# Minibinder design against a Paracoccaceae DUF306 domain-containing protein

Target sequence: MRRLLPLIVALLATPAMAEVPRLSPEGEWLASLVGPLDLTAEDGVVLRFTKGRIAGSAGCNRFFGGYSLMPGMSFDGIGTTRMACTGRRAEVEAAFLAALAQVNDWRLGEDDSLELLLDGDALLRAFPVAQ

Starting binder: DKEIEEIAKVFNPDHVLRIRKRMIGGRTHFTVIMKSRADIMALTDEQMSRFYDLSDKYDADFDIVLPPNQ

Folding the sequences together gives this model.
């Protein structure tokens, strides 16, 4: 009976989720790539997907709106706060908002990344923010 | 103004400078002026969601900004 506990743990830890792909991008993600820009945590581009709502930071401004997964992925009603930024923050925000406007699909990478796609090309890549 | 009072309840009053209601192009427009960038960046998703829900309730345009010269 105690040897069944390791099998139960192994079943709970199995990549059964690998056979059933993640059904949604739900959660919090820190962007590492937006359009042509490689980002770091200092850029602070964060996306949170929660039950049809998306929110976070576009670098300069906070953003919010809706998303749909039927079909692929699309964003609607994206609004932002309206702080004025220049330089890197402005460049990052412009690239981010342009990417969201074009996205039509998504996938999870083998490296636990979330990729937001336009016709198969990644416009944004992000990694999970810890718990 | 009851609308402004309801909007103000979304935010920490220590972080808000003022809330303006204006008519722009035949639409009602509410602007929340926050005291600092840090205050805007600290807004929770719940505060943002409640603010968004009020935009729908009033069928109005909503903005969150800093004071001029920030």
């Amino acid at each position: 009976m105690r040897r069944l506990l390791p099998l139960i743990v192994a079943l709970l830890a199995t990549p059964a989720m690998a056979e059933v792909p993640r059904l949604s991008p739900e959660g919090e993600w820190l962007a590492s790539l937006v359009g042509p820009l490689d980002l770091t945590a200092e850029d602070g581009v964060v996306l949170r997907f929660t039950k049809g709502r998306i929110a976070g930071s576009a670098g300069c401004n906070r953003f919010f709106g809706g998303y749909s997964l039927m079909p692929g992925m699309s964003f609607d009603g994206i609004g932002t706060t309206r702080m004025a930024c220049t330089g890197r923050r402005a460049e990052v925000e412009a690239a981010f908002l342009a990417a969201l406007a074009q996205v039509n699909d998504w996938r999870l990478g083998e490296d636990d990344s979330l990729e937001l796609l336009l016709d198969g090309d990644a416009l944004l890549r992000a990694f999970p923010v810890a718990q | 103004d009851k609308e402004i009072e309801e909007i103000a309840k979304v935010f920490n009053p220590d972080h808000v400078l003022r809330i303006r209601k204006r008519m722009i192009g035949g639409r009602t427009h509410f602007t929340v002026i926050m005291k600092s960038r840090a205050d805007i960046m600290a807004l929770t998703d719940e505060q943002m969601s409640r603010f968004y829900d009020l935009s729908d309730k009033y069928d109005a345009d909503f903005d969150i900004v800093l004071p001029p010269n920030q």

All structures and binding outcomes here are computed predictions, not measurements.

## 1. Candidate p.Leu66Val

The binder's Leu66, in the loop after strand 3, rests against target Met83. With p.Leu66Val, binding probably deteriorates sharply. Valine still reaches Met83, and binder Ser49 gains a hydrogen bond to target Arg53. These contacts do not explain the loss, though the shorter, β-branched side chain may fit less well.

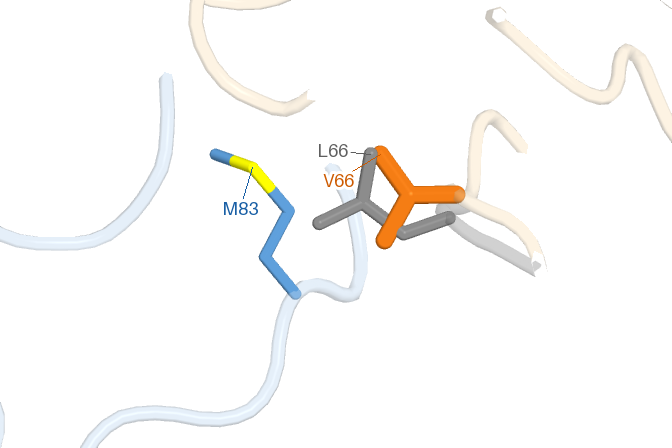
The p.Leu66Val substitution beside target Met83, with the old side chain gray, the new one orange and target residues blue. Only one of the repeated predictions is pictured each time, with dashes for its possible hydrogen bonds; the text goes by what most predictions agree on, which may be fewer bonds.

## 2. Candidate p.Ile64Met with p.Leu66Tyr

Binder Ile64, on strand 3, contacts target Thr81 and pairs backbone to backbone with target Arg82, while Leu66 meets Met83. The pair of substitutions is computed to bind far more weakly. The binder cannot be placed reliably, so neither the new contacts nor each substitution's share of the loss can be read.

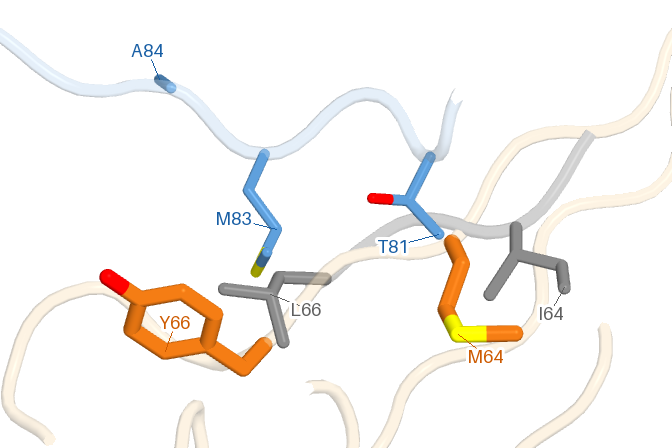
The p.Ile64Met and p.Leu66Tyr substitutions with target Thr81, Met83 and Ala84.

## 3. Candidate p.Asp45Val

Asp45, in the binder's helix 3, forms salt bridges with target Arg48 and Arg62. The p.Asp45Val variant is dropped, as it is predicted to bind worse. Valine touches target Arg48 and Ala55, and helix 3 gains some packing, but the salt bridges vanish. Binder Arg37 also loses its hydrogen bonds to the target backbone. Nonpolar contact seems a poor trade for a well-placed carboxylate.

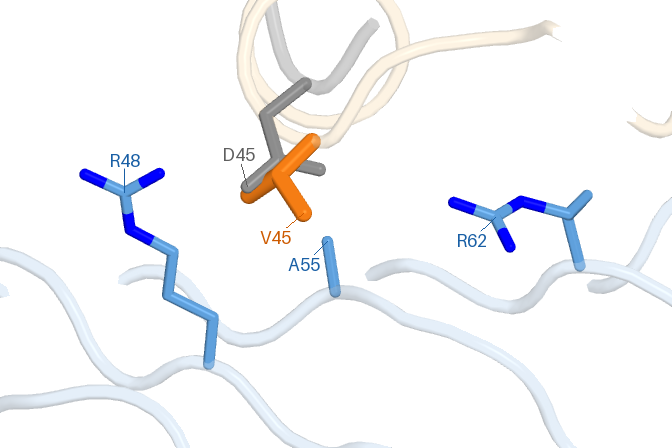
The p.Asp45Val substitution with target Arg48, Ala55 and Arg62.

## 4. Candidate p.Tyr52Phe with p.Leu66Phe

Binder Tyr52, in helix 3, lies against target Phe64, and Leu66 against target Met83. Together, the substitutions appear to impair predicted binding severely. Both contacts survive, Phe52 adds target Gly79, and binder Val65 settles against target Arg82. Nothing here accounts for the decline, which could come from either position.

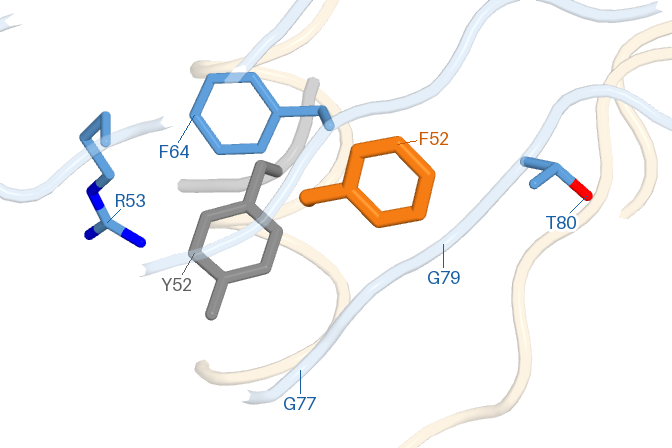
The p.Tyr52Phe substitution with target Arg53, Phe64 and Gly79.

## 5. Candidate p.Leu43Lys

Binder Leu43, in the loop between helices 2 and 3, hydrogen-bonds to target Arg62 through its backbone. With p.Leu43Lys, binding is expected to decrease relative to the current lead. That bond persists, but binder Met41 loses its own backbone bond to Arg62. A positive charge near this arginine may unsettle the loop.

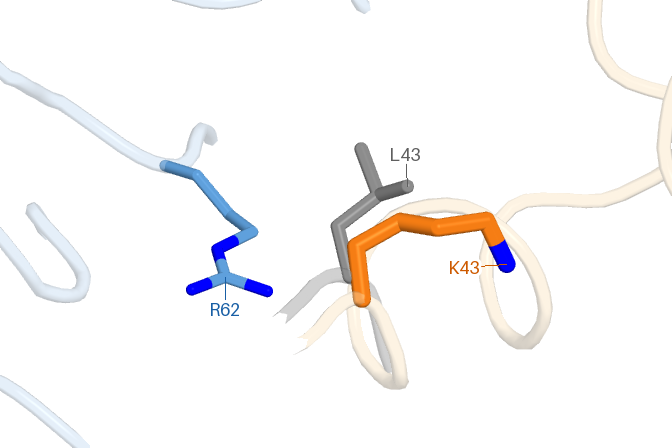
The p.Leu43Lys substitution beside target Arg62.

## 6. Candidate p.Ile64Phe

Binder Ile64 sits against target Thr81 and pairs with the Arg82 backbone. For p.Ile64Phe, binding probably deteriorates greatly. As with the methionine-containing candidate 2, no trustworthy arrangement of the complex emerges. Isoleucine's compact, β-branched shape may be what supports the strand here.

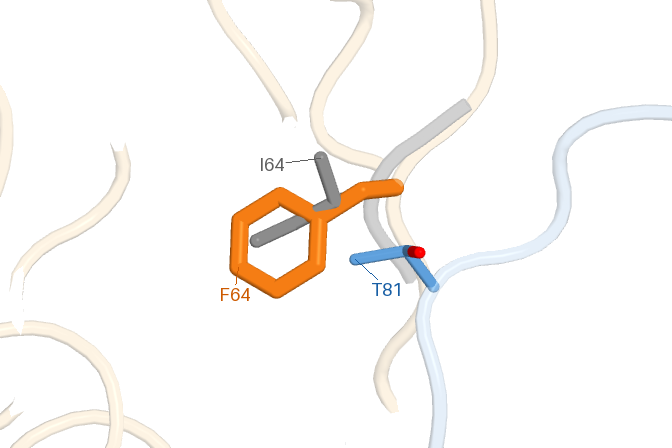
The p.Ile64Phe substitution beside target Thr81.

## 7. Candidate p.Leu43Met with p.Asp45Glu

The binder's Leu43 backbone bonds to target Arg62, and Asp45 bridges target Arg48 and Arg62. The computed result is much weaker binding. Met43 keeps the backbone bond and helix 3 gains packing, but Glu45 merely touches Arg48, with no salt bridge. The longer side chain plausibly misplaces the charge, although methionine may share the blame.

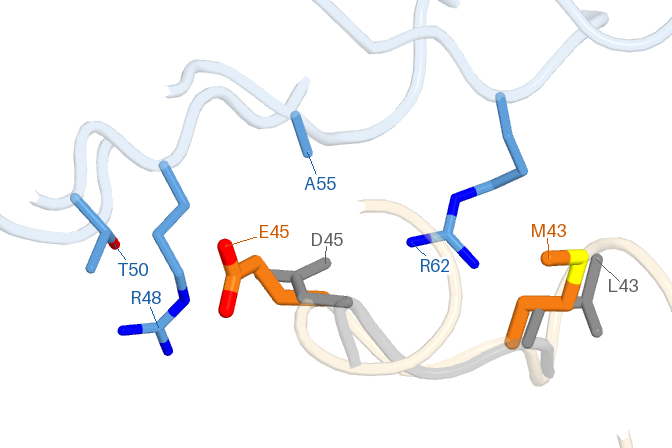
The p.Asp45Glu and p.Leu43Met substitutions with target Arg48, Ala55 and Arg62.

## 8. Candidate p.Leu43Ile with p.Val65Thr

Binder Leu43 bonds through its backbone to target Arg62, while Val65, on strand 3, only grazes target Arg82. This variant is a keeper: it is predicted to bind better and becomes the current lead. Ile43 preserves the backbone bond, and Thr65 lies against Arg82 and hydrogen-bonds to its backbone. Threonine adds a hydroxyl to a valine-like shape, an attractive explanation, but neither substitution is tested alone.

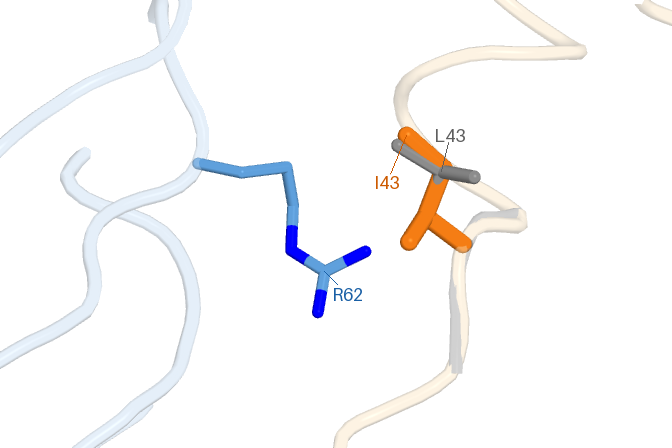
The p.Leu43Ile substitution beside target Arg62.

## 9. Candidate p.Met41Asp with p.Tyr52Arg

Met41, in the binder's helix 2, meets target Arg62 through both packing and a backbone hydrogen bond. Tyr52 contacts target Phe64. The combination appears to impair modelled binding heavily. Asp41 keeps only the backbone bond, and Arg52, while touching target Phe64 and Gly65, brings positive charge near target Arg53. Binder Arg37 also loses target Gly59 and Arg89. Lost packing and repulsion may both contribute.

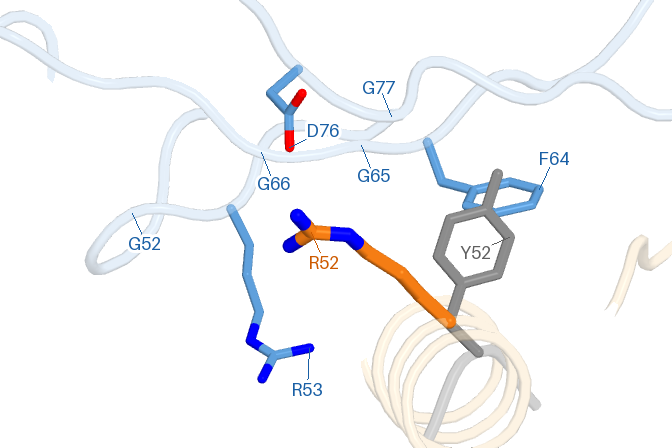
The p.Tyr52Arg substitution with target Arg53, Phe64 and Gly65.

## 10. Candidate p.Asp63Ile

In the current lead, binder Asp63 on strand 3 leans against target Arg82. With p.Asp63Ile, binding is expected to decrease. Isoleucine keeps that contact, and binder Tyr52 gains one with target Arg53. Removing negative charge near an arginine could cost something, but the contacts show no clear cause.

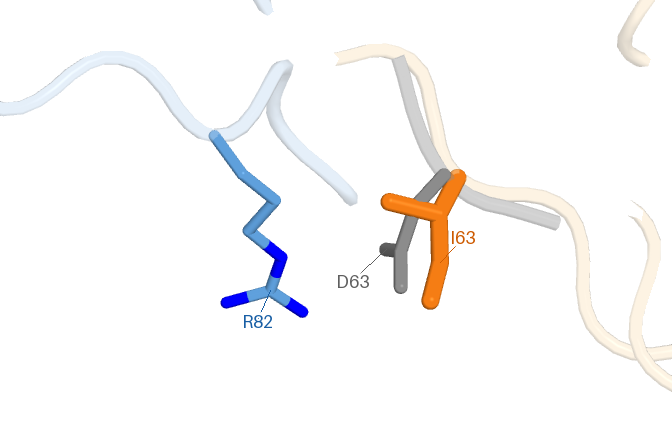
The p.Asp63Ile substitution beside target Arg82.

## 11. Candidate p.Ser49Phe

Ser49, in the binder's helix 3, has no consistent contact with the target. With p.Ser49Phe, binding probably improves, and this candidate becomes the current lead. The ring lies across target Arg53, Ala55 and Phe64, and binder Asp45 now reaches Ala55 too. Phenylalanine likely covers a patch of the target's strands that serine is too small to use.

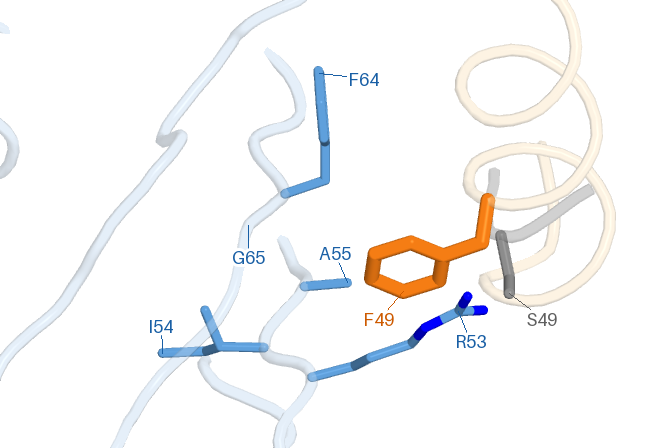
The p.Ser49Phe substitution with target Arg53, Ala55 and Phe64.

## 12. Candidate p.Thr44Ser with p.Asp63Ile

Binder Thr44, in the loop before helix 3, just brushes target Arg62. In this lead, Asp63 forms a salt bridge with target Arg82. Computed binding is essentially unaltered, so the lead stays. Ser44 remains peripheral, and Ile63 contacts Arg82 without the bridge, suggesting that this charge pair is dispensable here.

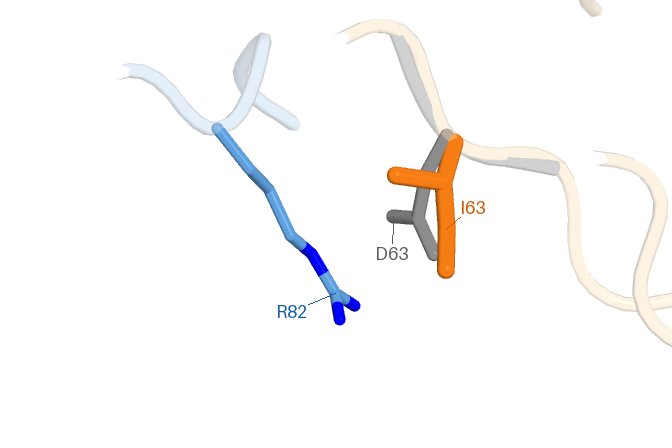
The p.Asp63Ile substitution shown against target Arg82.

## 13. Candidate p.Phe49Asp

Binder Phe49 covers target Arg53, Ala55 and Phe64. The p.Phe49Asp variant is dropped, with far worse predicted binding. Aspartate makes a salt bridge with Arg53 but gives up Ala55 and Phe64, and binder Asp45 loses Ala55 as well. Despite the nearby arginine, this position seems to reward nonpolar coverage more than opposite charge.

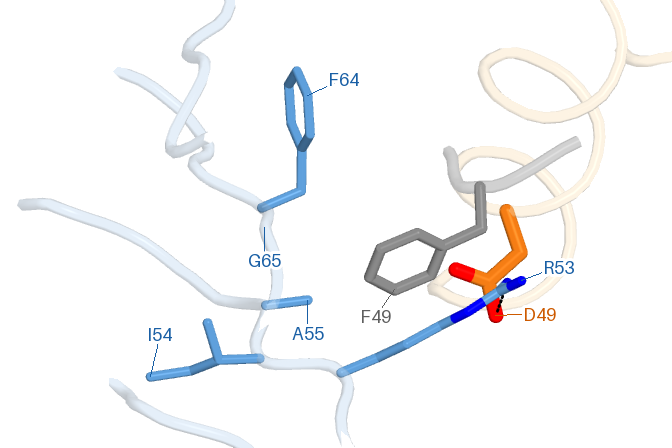
The p.Phe49Asp substitution with target Arg53, Ala55 and Phe64.

## 14. Candidate p.Met41Asp with p.Tyr52Glu

Binder Met41 rests on target Arg62 and bonds to it through the backbone, while Tyr52 meets target Phe64. These substitutions appear to impair predicted binding. Glu52 keeps Phe64 and forms a salt bridge with target Arg53, but binder Phe49 leaves Phe64, gaining target Ile54 and a backbone bond to Arg53. As in candidate 9, Asp41 loses the Arg62 packing and binder Arg37 loses target Gly59 and Arg89. The repetition suggests that Met41 helps seat helix 2, though it is never changed alone.

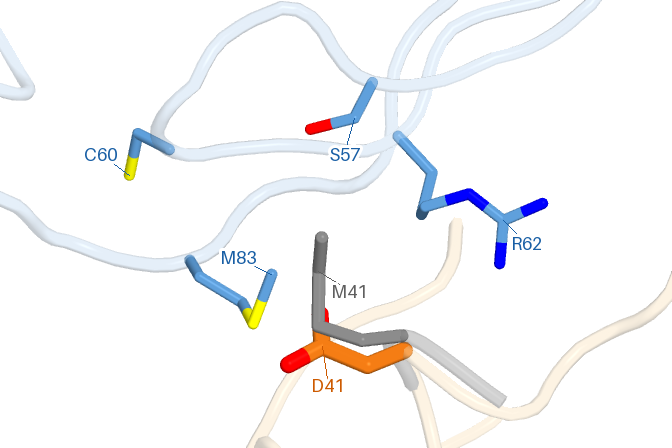
The p.Met41Asp substitution with target Cys60, Arg62 and Met83.

## 15. Candidate p.Ile43Lys with p.Asp63Asn

The binder's Ile43 backbone bonds to target Arg62, and Asp63 pairs its charge with target Arg82. Binding is expected to decrease relative to the current lead. Lys43 retains the backbone bond, while Asn63 replaces the salt bridge with a hydrogen bond. Lysine is the likelier cause, given candidate 5, but this pair does not separate the effects.

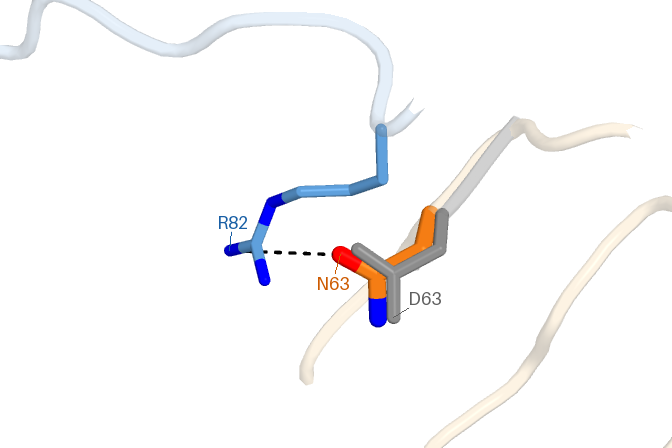
The p.Asp63Asn substitution beside target Arg82.

## 16. Candidate p.Phe49Tyr with p.Leu66Ala

Binder Phe49 spans target Arg53, Ala55 and Phe64, and Leu66 contacts target Met83. For this pair, binding probably deteriorates. Tyr49 keeps Arg53 and Ala55 but misses Phe64, and Ala66 scarcely reaches Met83. Either loss of hydrophobic contact could be responsible.

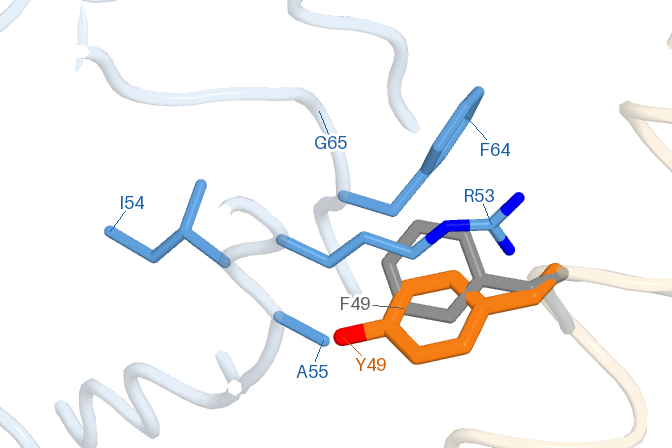
The p.Phe49Tyr substitution with target Arg53, Ala55 and Phe64.

## 17. Candidate p.Asp63Ile

Binder Asp63, salt-bridged to target Arg82, is now changed alone in the Phe49-containing lead. Computed binding is about the same, and the lead stays. Isoleucine keeps contact with Arg82 but loses the bridge, matching candidate 12. The same substitution is unfavorable in candidate 10, so its effect may depend on the rest of the interface.

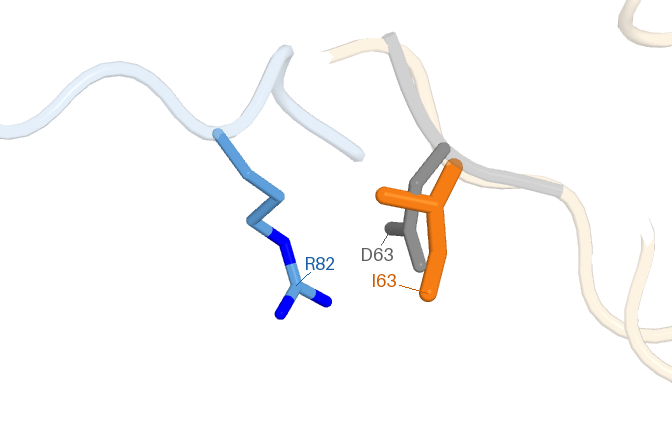
The p.Asp63Ile substitution next to target Arg82.

## 18. Candidate p.Arg37Lys with p.Phe49Lys

Arg37, in the binder's helix 2, hydrogen-bonds to the backbone of target Gly59 and Cys60 and contacts Cys60, Met83 and the like-charged Arg89. Phe49 covers target Arg53, Ala55 and Phe64. This variant is dropped, as it is predicted to bind far worse. Lys37 still touches Met83 and sits near Arg89, but loses the hydrogen bonds, probably for want of arginine's guanidinium group. Lys49 makes no lasting contact, and binder Asp45 loses Ala55. Either substitution could be costly.

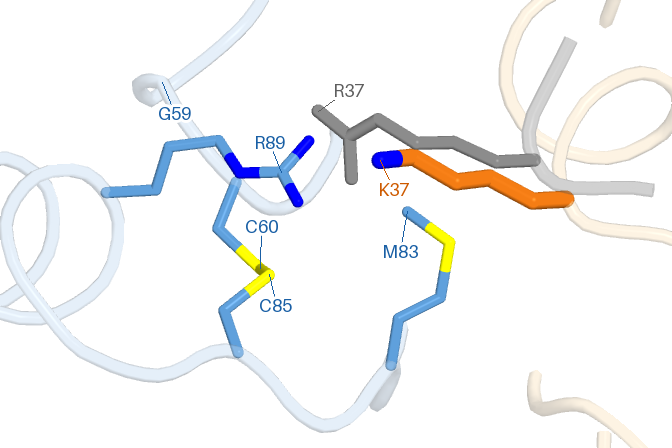
The p.Arg37Lys substitution with target Gly59, Cys60, Met83 and Arg89.

## The resulting design

Candidate 11 is the best overall, carrying p.Leu43Ile, p.Ser49Phe and p.Val65Thr. It is predicted to bind far better than the starting design, and its interface is modelled with confidence.

Final binder: DKEIEEIAKVFNPDHVLRIRKRMIGGRTHFTVIMKSRADIMAITDEQMFRFYDLSDKYDADFDITLPPNQ

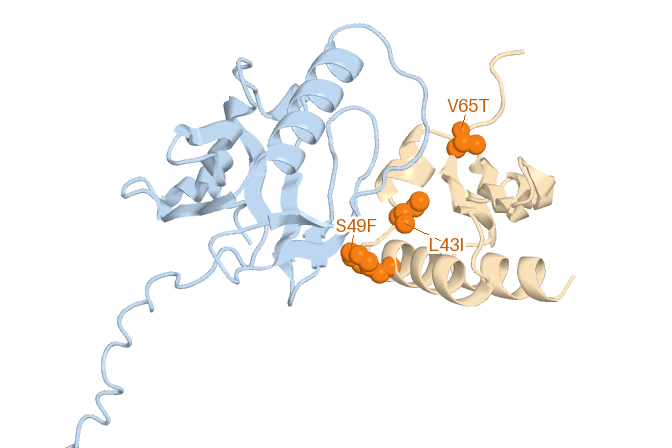
The whole final complex, with the target pale blue, the binder pale orange and side chains that differ from the start as orange spheres.

## What this target wants from a binder

The site is rich in arginine, yet the predictions favor shape and hydrophobic coverage over simply adding negative charge. On binder helix 3, they favor phenylalanine at 49, over target Arg53, Ala55 and Phe64, with Met48 and Tyr52 also against Phe64. The best-supported acid is Asp45, bridging target Arg48 and Arg62. Binder Asp53 pairs with target Arg53 but is untested.

On helix 2 and the following loop, the favored design keeps Arg37 bonded to the backbone of target Gly59 and Cys60, and the untested Ile40 against target Thr81 and Met83. Met41 rests on target Arg62, which also bonds to the binder backbone at 40, 41 and 43.

Along target Thr81 to Met83, the predictions favor binder Ile64 for backbone pairing, a hydrogen-bonding Thr65 (introduced together with Ile43) and a medium-sized, hydrophobic Leu66. Position 63 tolerates isoleucine in the final background but gains nothing from it.

Single substitutions argue against lysine at 43, valine at 45 or 66, aspartate at 49 and phenylalanine at 64. Lysine at 37 or 49, aspartate at 41, glutamate at 45 and replacements for Tyr52 also look unfavorable, though only on the evidence of paired substitutions.